A two-helix minibinder against a bacterial MarR-type protein

The surface that the binder covers has two neighboring parts. One is a helix face where leucine, alanine and aromatic side chains lie among polar ones. The other is a short loop and its flanking helices, where isoleucines sit beside glutamates, a threonine and an arginine. The target is a bacterial HTH marR-type domain-containing protein, and the binder is a 65-residue minibinder that lays two helices across it. All structures and binding effects described here come from computational prediction, and none is an experimental finding.

Target sequence: MILHDDAYNKIAELIFKLRQKCALKDAYFMKLFGISQSEYNCLVQFFEVNSMGVKDLAERLEITPGGVTRIITSLENKGYVERRISLDDRRNINVLLTSQGRKLVKKMRRAAIDIHREIFDQIDPSERETVAAAIQTLLNALDSWLQEQARVLEES

Starting binder sequence: DIYDKYDDYMKRYDQLKFIYQIRKEQKKSGIPVSISDEEYDALYDDLNDFIDKLNNEFFDLLLSQ

Co-folded model of the target and the binder:
């Protein structure tokens, strides 16, 4: 079955608006914790680990090491992280969560769960599983399409 | 309006990410980067300043009734 062009334009519009709404949700999240966008992006990297090197952070955040240093200074001033020079290589700086930083990250993870639960509370209970499954189906389709495009570019 | 500004932010974010990938490929290939570290950091800082101000504007609008 082939959908008309208007349907695909509508789908693209819906995806774009979803990104916009998620950015607004993230704005609420950042306000709740009193952190900036750059601080938020950095702290998310510590959800699964308590320490990370500056070079690894720069790569993950897609910024320069100088940009990381400024963010880390801000977070260090707030008491959430501290710097350690690597014993193996003095040019490597490791960024570690403090006790306050670990508590903050734990609260951020819990709040993310609570916010998404609250959003789904707006959905008819009988449709919640269907909505979640539809999102996963779209993500799988996007992953497959991206993999195919990478293959096509390599063969050209 | 405020929603148009969020659209602008998202487009600028995507463009900055693209610039980062170009710089990464230039460094990997041994080619001098077309945009310096200082220029890239300035673009990143401008974008973050833009979104931080936009988020504050959004919340001021929500709270002003």
């Amino acid at each position: 079955m082939i959908l008309h062009d208007d349907a695909y334009n509508k789908i693209a519009e819906l995806i774009f608006k979803l990104r916009q709404k998620c950015a607004l949700k993230d704005a609420y999240f950042m306000k709740l914790f009193g952190i900036s966008q750059s601080e938020y992006n950095c702290l998310v990297q510590f959800f699964e680990v308590n320490s990370m090197g500056v070079k690894d952070l720069a790569e993950r955040l897609e910024i320069t090491p100088g940009g990381v240093t400024r963010i880390i200074t801000s977070l260090e001033n707030k008491g959430y992280v501290e710097r350690r020079i690597s014993l193996d290589d003095r040019r490597n700086i490791n960024v570690l969560l403090t006790s306050q930083g670990r508590k903050l990250v734990k609260k951020m993870r819990r709040a993310a769960i609570d916010i998404h639960r609250e959003i789904f509370d707006q959905i008819d209970p009988s449709e919640r599983e269907t909505v979640a499954a539809a999102i996963q189906t779209l993500l799988n389709a996007l992953d497959s399409w991206l993999q195919e495009q990478a293959r096509v570019l390599e063969e050209s | 309006d405020i929603y148009d500004k969020y659209d602008d932010y998202m487009k600028r974010y995507d463009q900055l990410k693209f610039i980062y990938q170009i710089r990464k490929e230039q460094k990997k290939s041994g080619i001098p980067v077309s945009i310096s570290d200082e220029e890239y950091d300035a673009l990143y800082d401008d974008l973050n300043d833009f979104i931080d101000k936009l988020n504050n504007e959004f919340f001021d609008l929500l709270l002003s009734q």

Each variant is built from the best design so far, called the template, and compared with it. Replacements always refer to the binder.

The first variant is K17Y/D41E/F59L. In the starting binder, K17 on the first helix lies against target E62. On the second helix, D41 hydrogen-bonds to target T64 and F59 rests against target K31. The variant scores far below the template, and the model cannot place it on the target with confidence. Losing a positive charge near a glutamate, lengthening a hydrogen-bonding side chain and removing a ring could each contribute, but their effects cannot be separated.

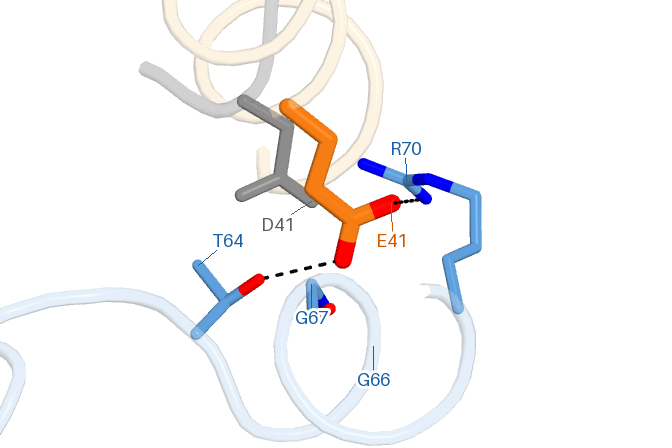
D41E near target T64, G66, G67 and R70, with the old side chain in gray, the new one in orange and target residues in blue. Throughout, dashed lines are the polar contacts of just the one model drawn; some don't hold up in repeat predictions, and the text doesn't count them.

Y3K/M10E/Y20H alters the first helix. Y3 touches target Q20 and L24, with a backbone hydrogen bond to Q20; M10 meets target F16, R19 and Q20; and Y20 covers target E62 and I63. Predicted binding is much weaker, with no reliable bound arrangement. All three replacements make contact residues more polar, which may sacrifice hydrophobic burial, though no single one can be blamed.

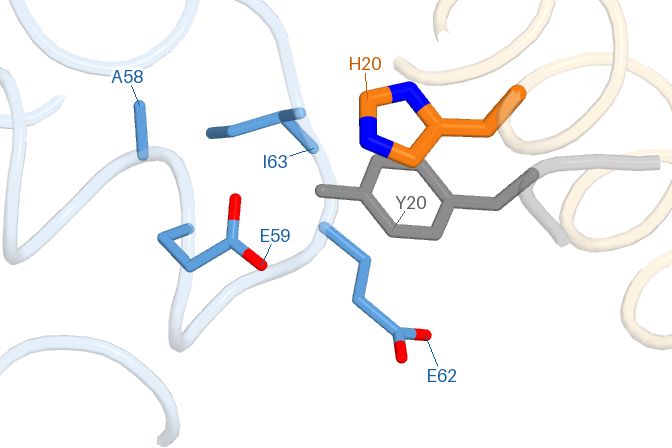
Y20H beside target A58, E59, E62 and I63.

Next comes D7H/D14W/Y20M. D7 touches target F16 and hydrogen-bonds to target Q20, D14 forms a salt bridge with target R19, and Y20 again lies over E62 and I63. The variant scores about level with the template and is not kept. H7 retains only the F16 contact, W14 finds no lasting partner, and M20 covers what the tyrosine did. Other first-helix contacts disappear while the second helix gains some with target A23, Y28 and Q37, so losses and gains may cancel.

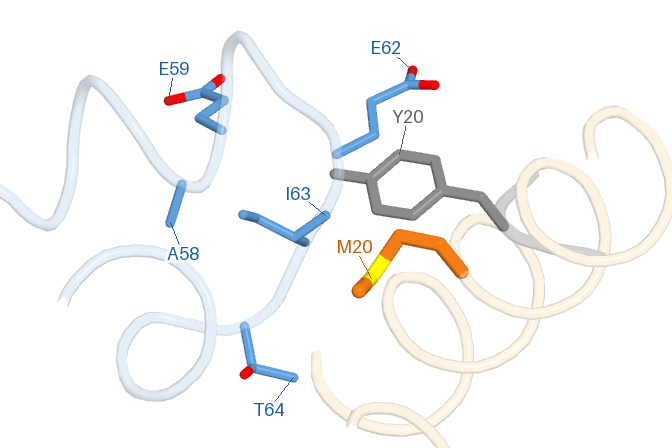
Y20M with target A58, E59, E62, I63 and T64.

Y6V shrinks a first-helix residue that leans on target L24. This replacement is expected to hurt. V6 still reaches L24 and adds target Q20, while new hydrogen bonds appear to target K21 and K31, so the contacts do not explain the decline. One possibility is that valine, branched close to the backbone, suits a helix less well.

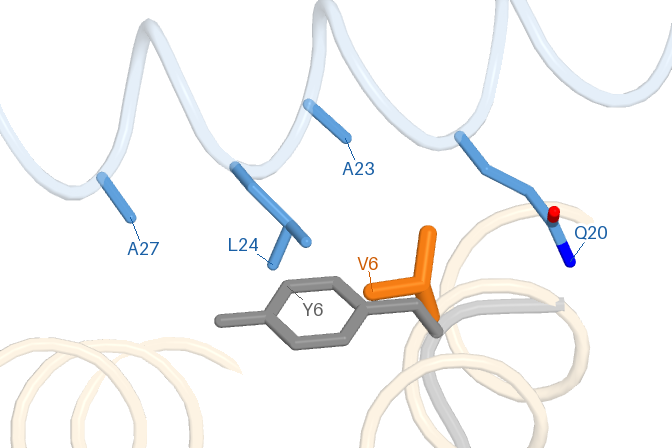
Y6V facing target Q20, A23, L24 and A27.

F58L changes a second-helix residue that also touches target L24. The variant scores above the template and takes its place. L58 meets target A23 and A27 as well as L24, and binder L61 and L62 now reach target L24 and Y28. Binder D7 trades its earlier contacts for a salt bridge with target R19, and Y6 leaves L24. Alanines leave only a shallow hollow on a helix, and leucine probably fits it more closely than a rigid ring, letting the end of the binder settle.

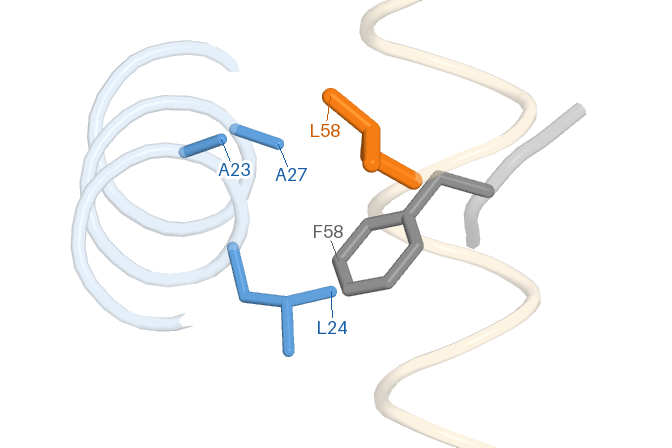
F58L against target A23, L24 and A27.

R23T replaces a first-helix arginine that only grazes target T64. Predicted binding is essentially unchanged, and the template keeps arginine. T23 makes no persistent contact with the target, suggesting that the glancing touch is worth little.

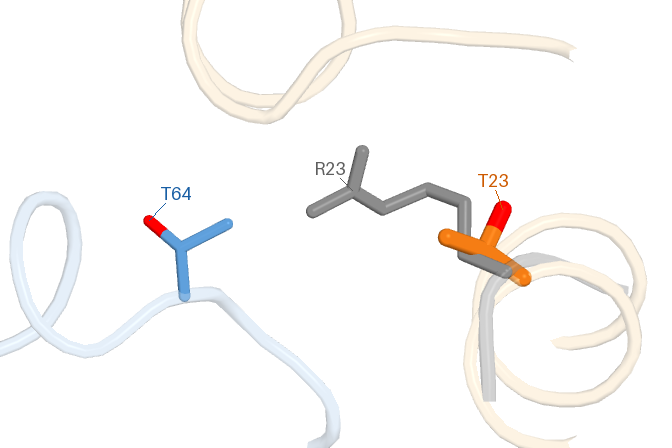
R23T near target T64.

In Q21L, the residue replaced is a first-helix glutamine that hydrogen-bonds to target E62. The result scores below the template. L21 has no stable contact with the target. Leucine is about the size of glutamine but cannot donate a hydrogen bond to a carboxylate, which likely accounts for the loss.

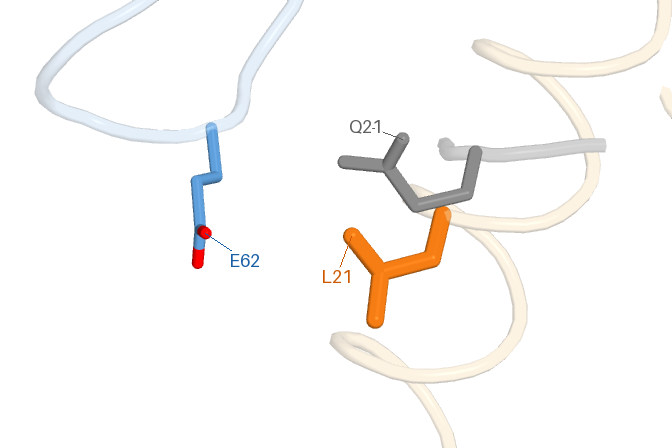
Q21L beside target E62.

Q21H puts histidine in place of the same partner of target E62. It is expected neither to help nor to hurt, and glutamine stays. H21 preserves the hydrogen bond. Read alongside the leucine variant, this suggests that having a donor at position 21 matters more than its exact shape.

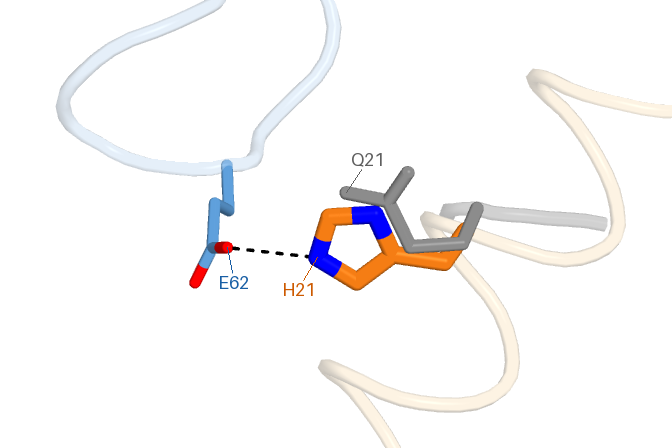
Q21H beside target E62.

One helical turn away, K17R replaces a lysine that only brushes target E62 in the current template. The two designs score about the same, so lysine remains. R17 forms a salt bridge with E62, but an exposed ion pair competes with water, which may be why it brings no clear benefit.

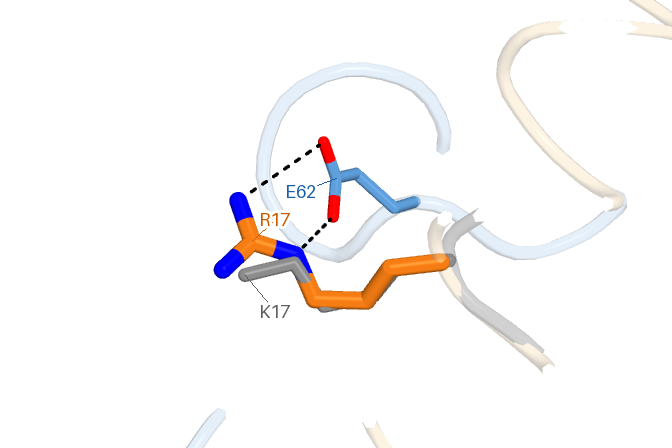
K17R near target E62.

Y3F/L16F/F59Y involves both helices. In the template, Y3 touches target Q20, L16 has no regular contact with the target, and F59 lies against target Y28 and K31. Predicted binding is stronger, and all three replacements enter the template. F3 reaches target L24 as well as Q20, binder F16 meets target I63, and Y59 keeps the same partners. Binder Y20 loses its contact with I63, and D41 loses a salt bridge it had been making with target R70. Added hydrophobic contact at positions 3 and 16 is a plausible explanation, although neither is tested alone.

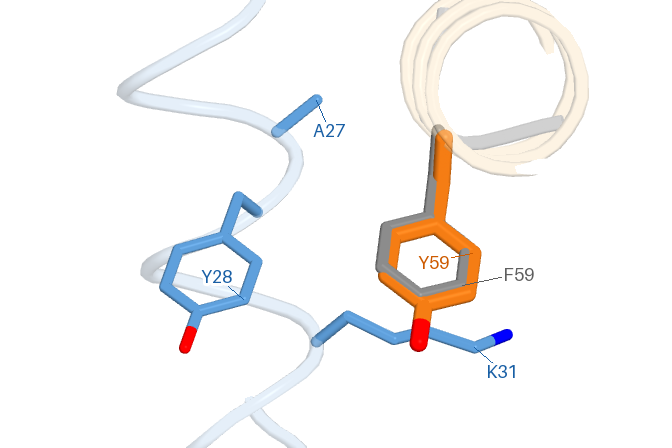
F59Y alongside target A27, Y28 and K31.

R23S returns to the arginine at the fringe of target T64. This variant scores below the template and is dropped. S23 makes no lasting target contact, while binder Y20 regains target I63. Threonine lost the same glancing touch without penalty in an earlier template, so the contacts leave this difference unexplained.

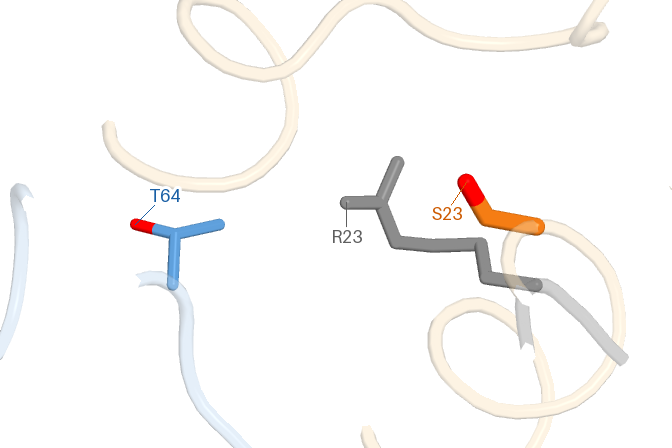
R23S near target T64.

D60E lengthens an acidic residue on the second helix that has no consistent contact with the target. The prediction hardly moves, and aspartate is retained. E60 also stays clear of the target, as one might expect when the charge is conserved away from the interface.

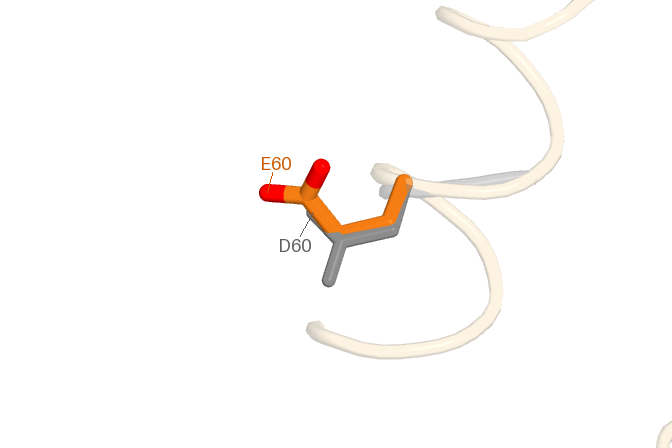
D60E, with no target residue close enough to be drawn.

Q15T/D49K/F50Y changes one position on the first helix and two on the second, none in sustained contact with the target. Together the replacements are expected to help, and they are carried forward. The new residues also stay off the target, and binder L58 loses its contact with target A27, so the contacts do not account for the gain. An effect on the binder's own fold or overall charge is possible.

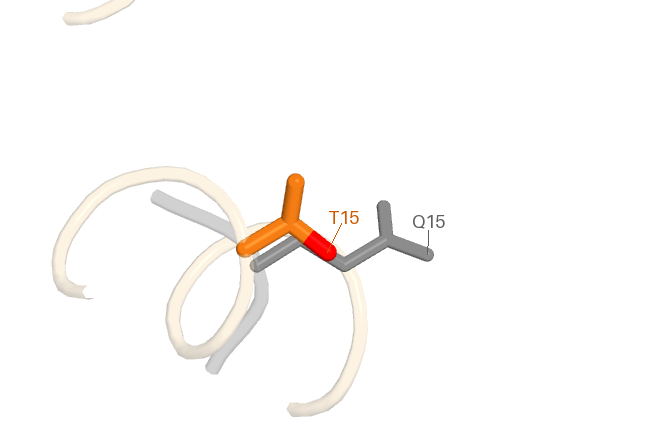
Q15T, with no target residue near enough to be shown.

Y59F removes the hydroxyl from a ring that now touches target A27, Y28 and K31. The variant scores on a par with the template, which keeps tyrosine. F59 holds Y28 and K31, while binder L58 takes over the contact with A27. The hydroxyl appears dispensable, which hints that the earlier gain from Y3F/L16F/F59Y owes more to the other two replacements.

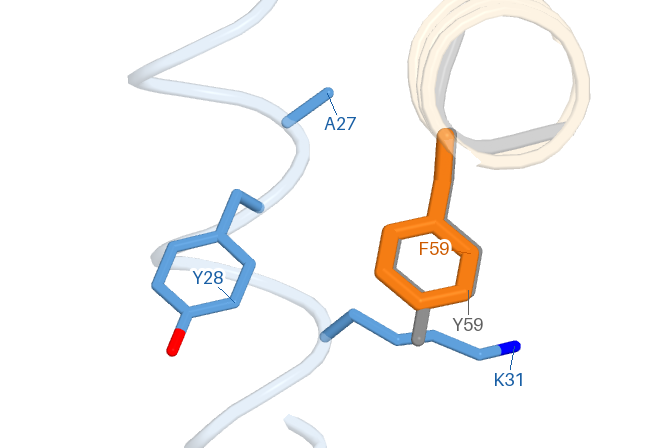
Y59F alongside target A27, Y28 and K31.

In R23N/Y44R/D52E, the first replacement is at the arginine skimming target T64. The others are on the second helix, where Y44 lies against target I63 and I71, and D52 touches target S36 and hydrogen-bonds to the backbone of target Q37. Predicted binding is far weaker, and no dependable complex emerges. A charge placed against two isoleucines is a likely problem, and a longer acid may miss the backbone hydrogen bond, but the changes are not tested separately.

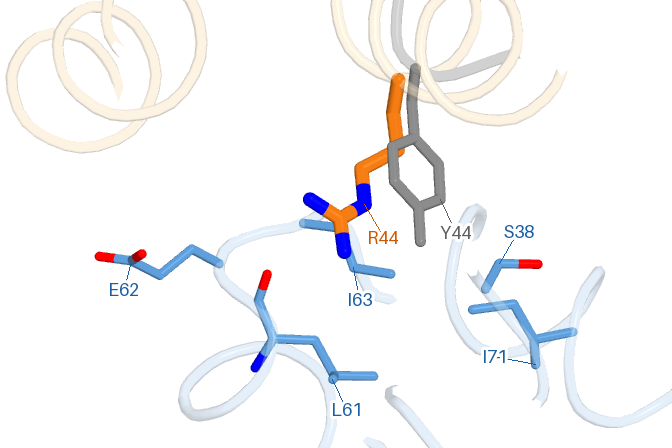
Y44R, with the variant overlaid on the template's pose, near target S38, L61, E62, I63 and I71.

F3I/D41E/D52H replaces the ring touching target Q20 and L24, along with the aspartates that hydrogen-bond to target T64 and the Q37 backbone. It scores far below the template, and its position on the target is uncertain. D41E and replacement of D52 have each now appeared twice in variants with large losses. That suggests these short side chains suit closely spaced hydrogen bonds, although accompanying changes could be responsible each time.

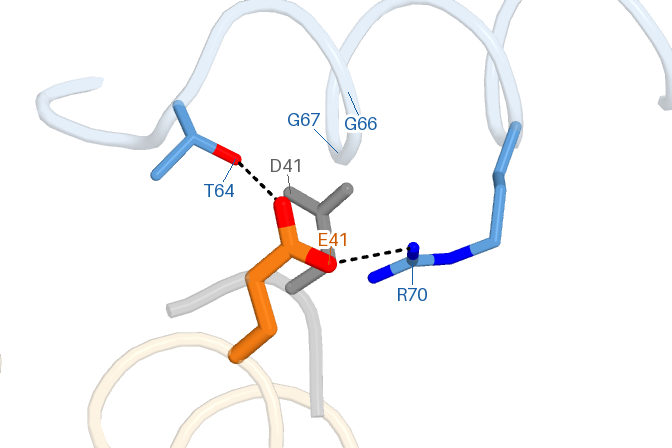
D41E near target T64, G66, G67 and R70.

I35V/K53E/Y59F combines changes at I35 in the binder's loop and K53 on its second helix, neither in regular contact with the target, with another change to the ring against target A27, Y28 and K31. Predicted binding stays about the same, and the template stands. V35 and E53 remain off the interface, F59 keeps Y28 and K31, and binder N55 and L58 pick up A27. This agrees with the neutral result for Y59F alone.

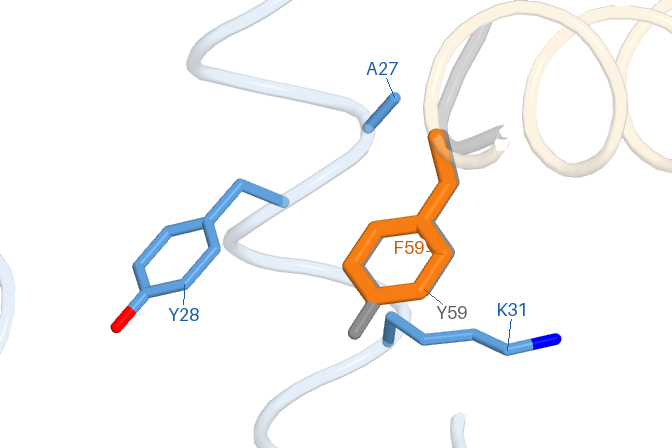
Y59F with target A27, Y28 and K31 nearby.

The best design overall carries F58L, Y3F/L16F/F59Y and Q15T/D49K/F50Y. It scores far above the starting binder, and its interface is predicted with confidence.

Final binder sequence: DIFDKYDDYMKRYDTFKFIYQIRKEQKKSGIPVSISDEEYDALYDDLNKYIDKLNNELYDLLLSQ

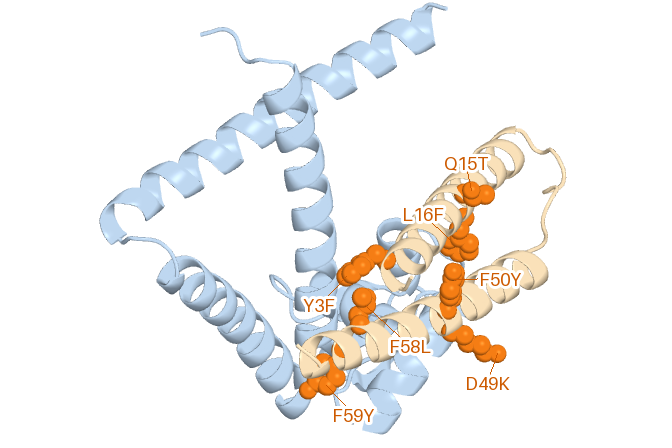
The whole final complex, with the target in pale blue, the binder in pale orange and side chains that differ from the start as orange spheres.

On the target's helix face, the predictions favor hydrophobic cover for A23, L24, A27 and Y28. Leucine at binder position 58 has the most direct support, as the only replacement to improve the prediction by itself. Around it are L61 and L62, phenylalanine at 3, tyrosine rather than valine at 6, and either tyrosine or phenylalanine at 59.

Around the target's loop, the favored design sets aromatic side chains at binder positions 16, 20, 40 and 44 against I63, with methionine at 20 tolerated in one combination. Target E62 is best served by a hydrogen-bond donor at 21, glutamine or histidine, and accepts lysine or arginine at 17. Binder D41 and D52 supply hydrogen bonds to target T64 and the Q37 backbone, while binder D7 and D45 pair with target R19 and R70.

The predictions argue against valine at 6, leucine at 21 and serine at 23. With less certainty, because the evidence comes from combined replacements, they also discourage charged residues at the hydrophobic contacts made by positions 3, 10 and 44, and larger side chains in place of D41 or D52.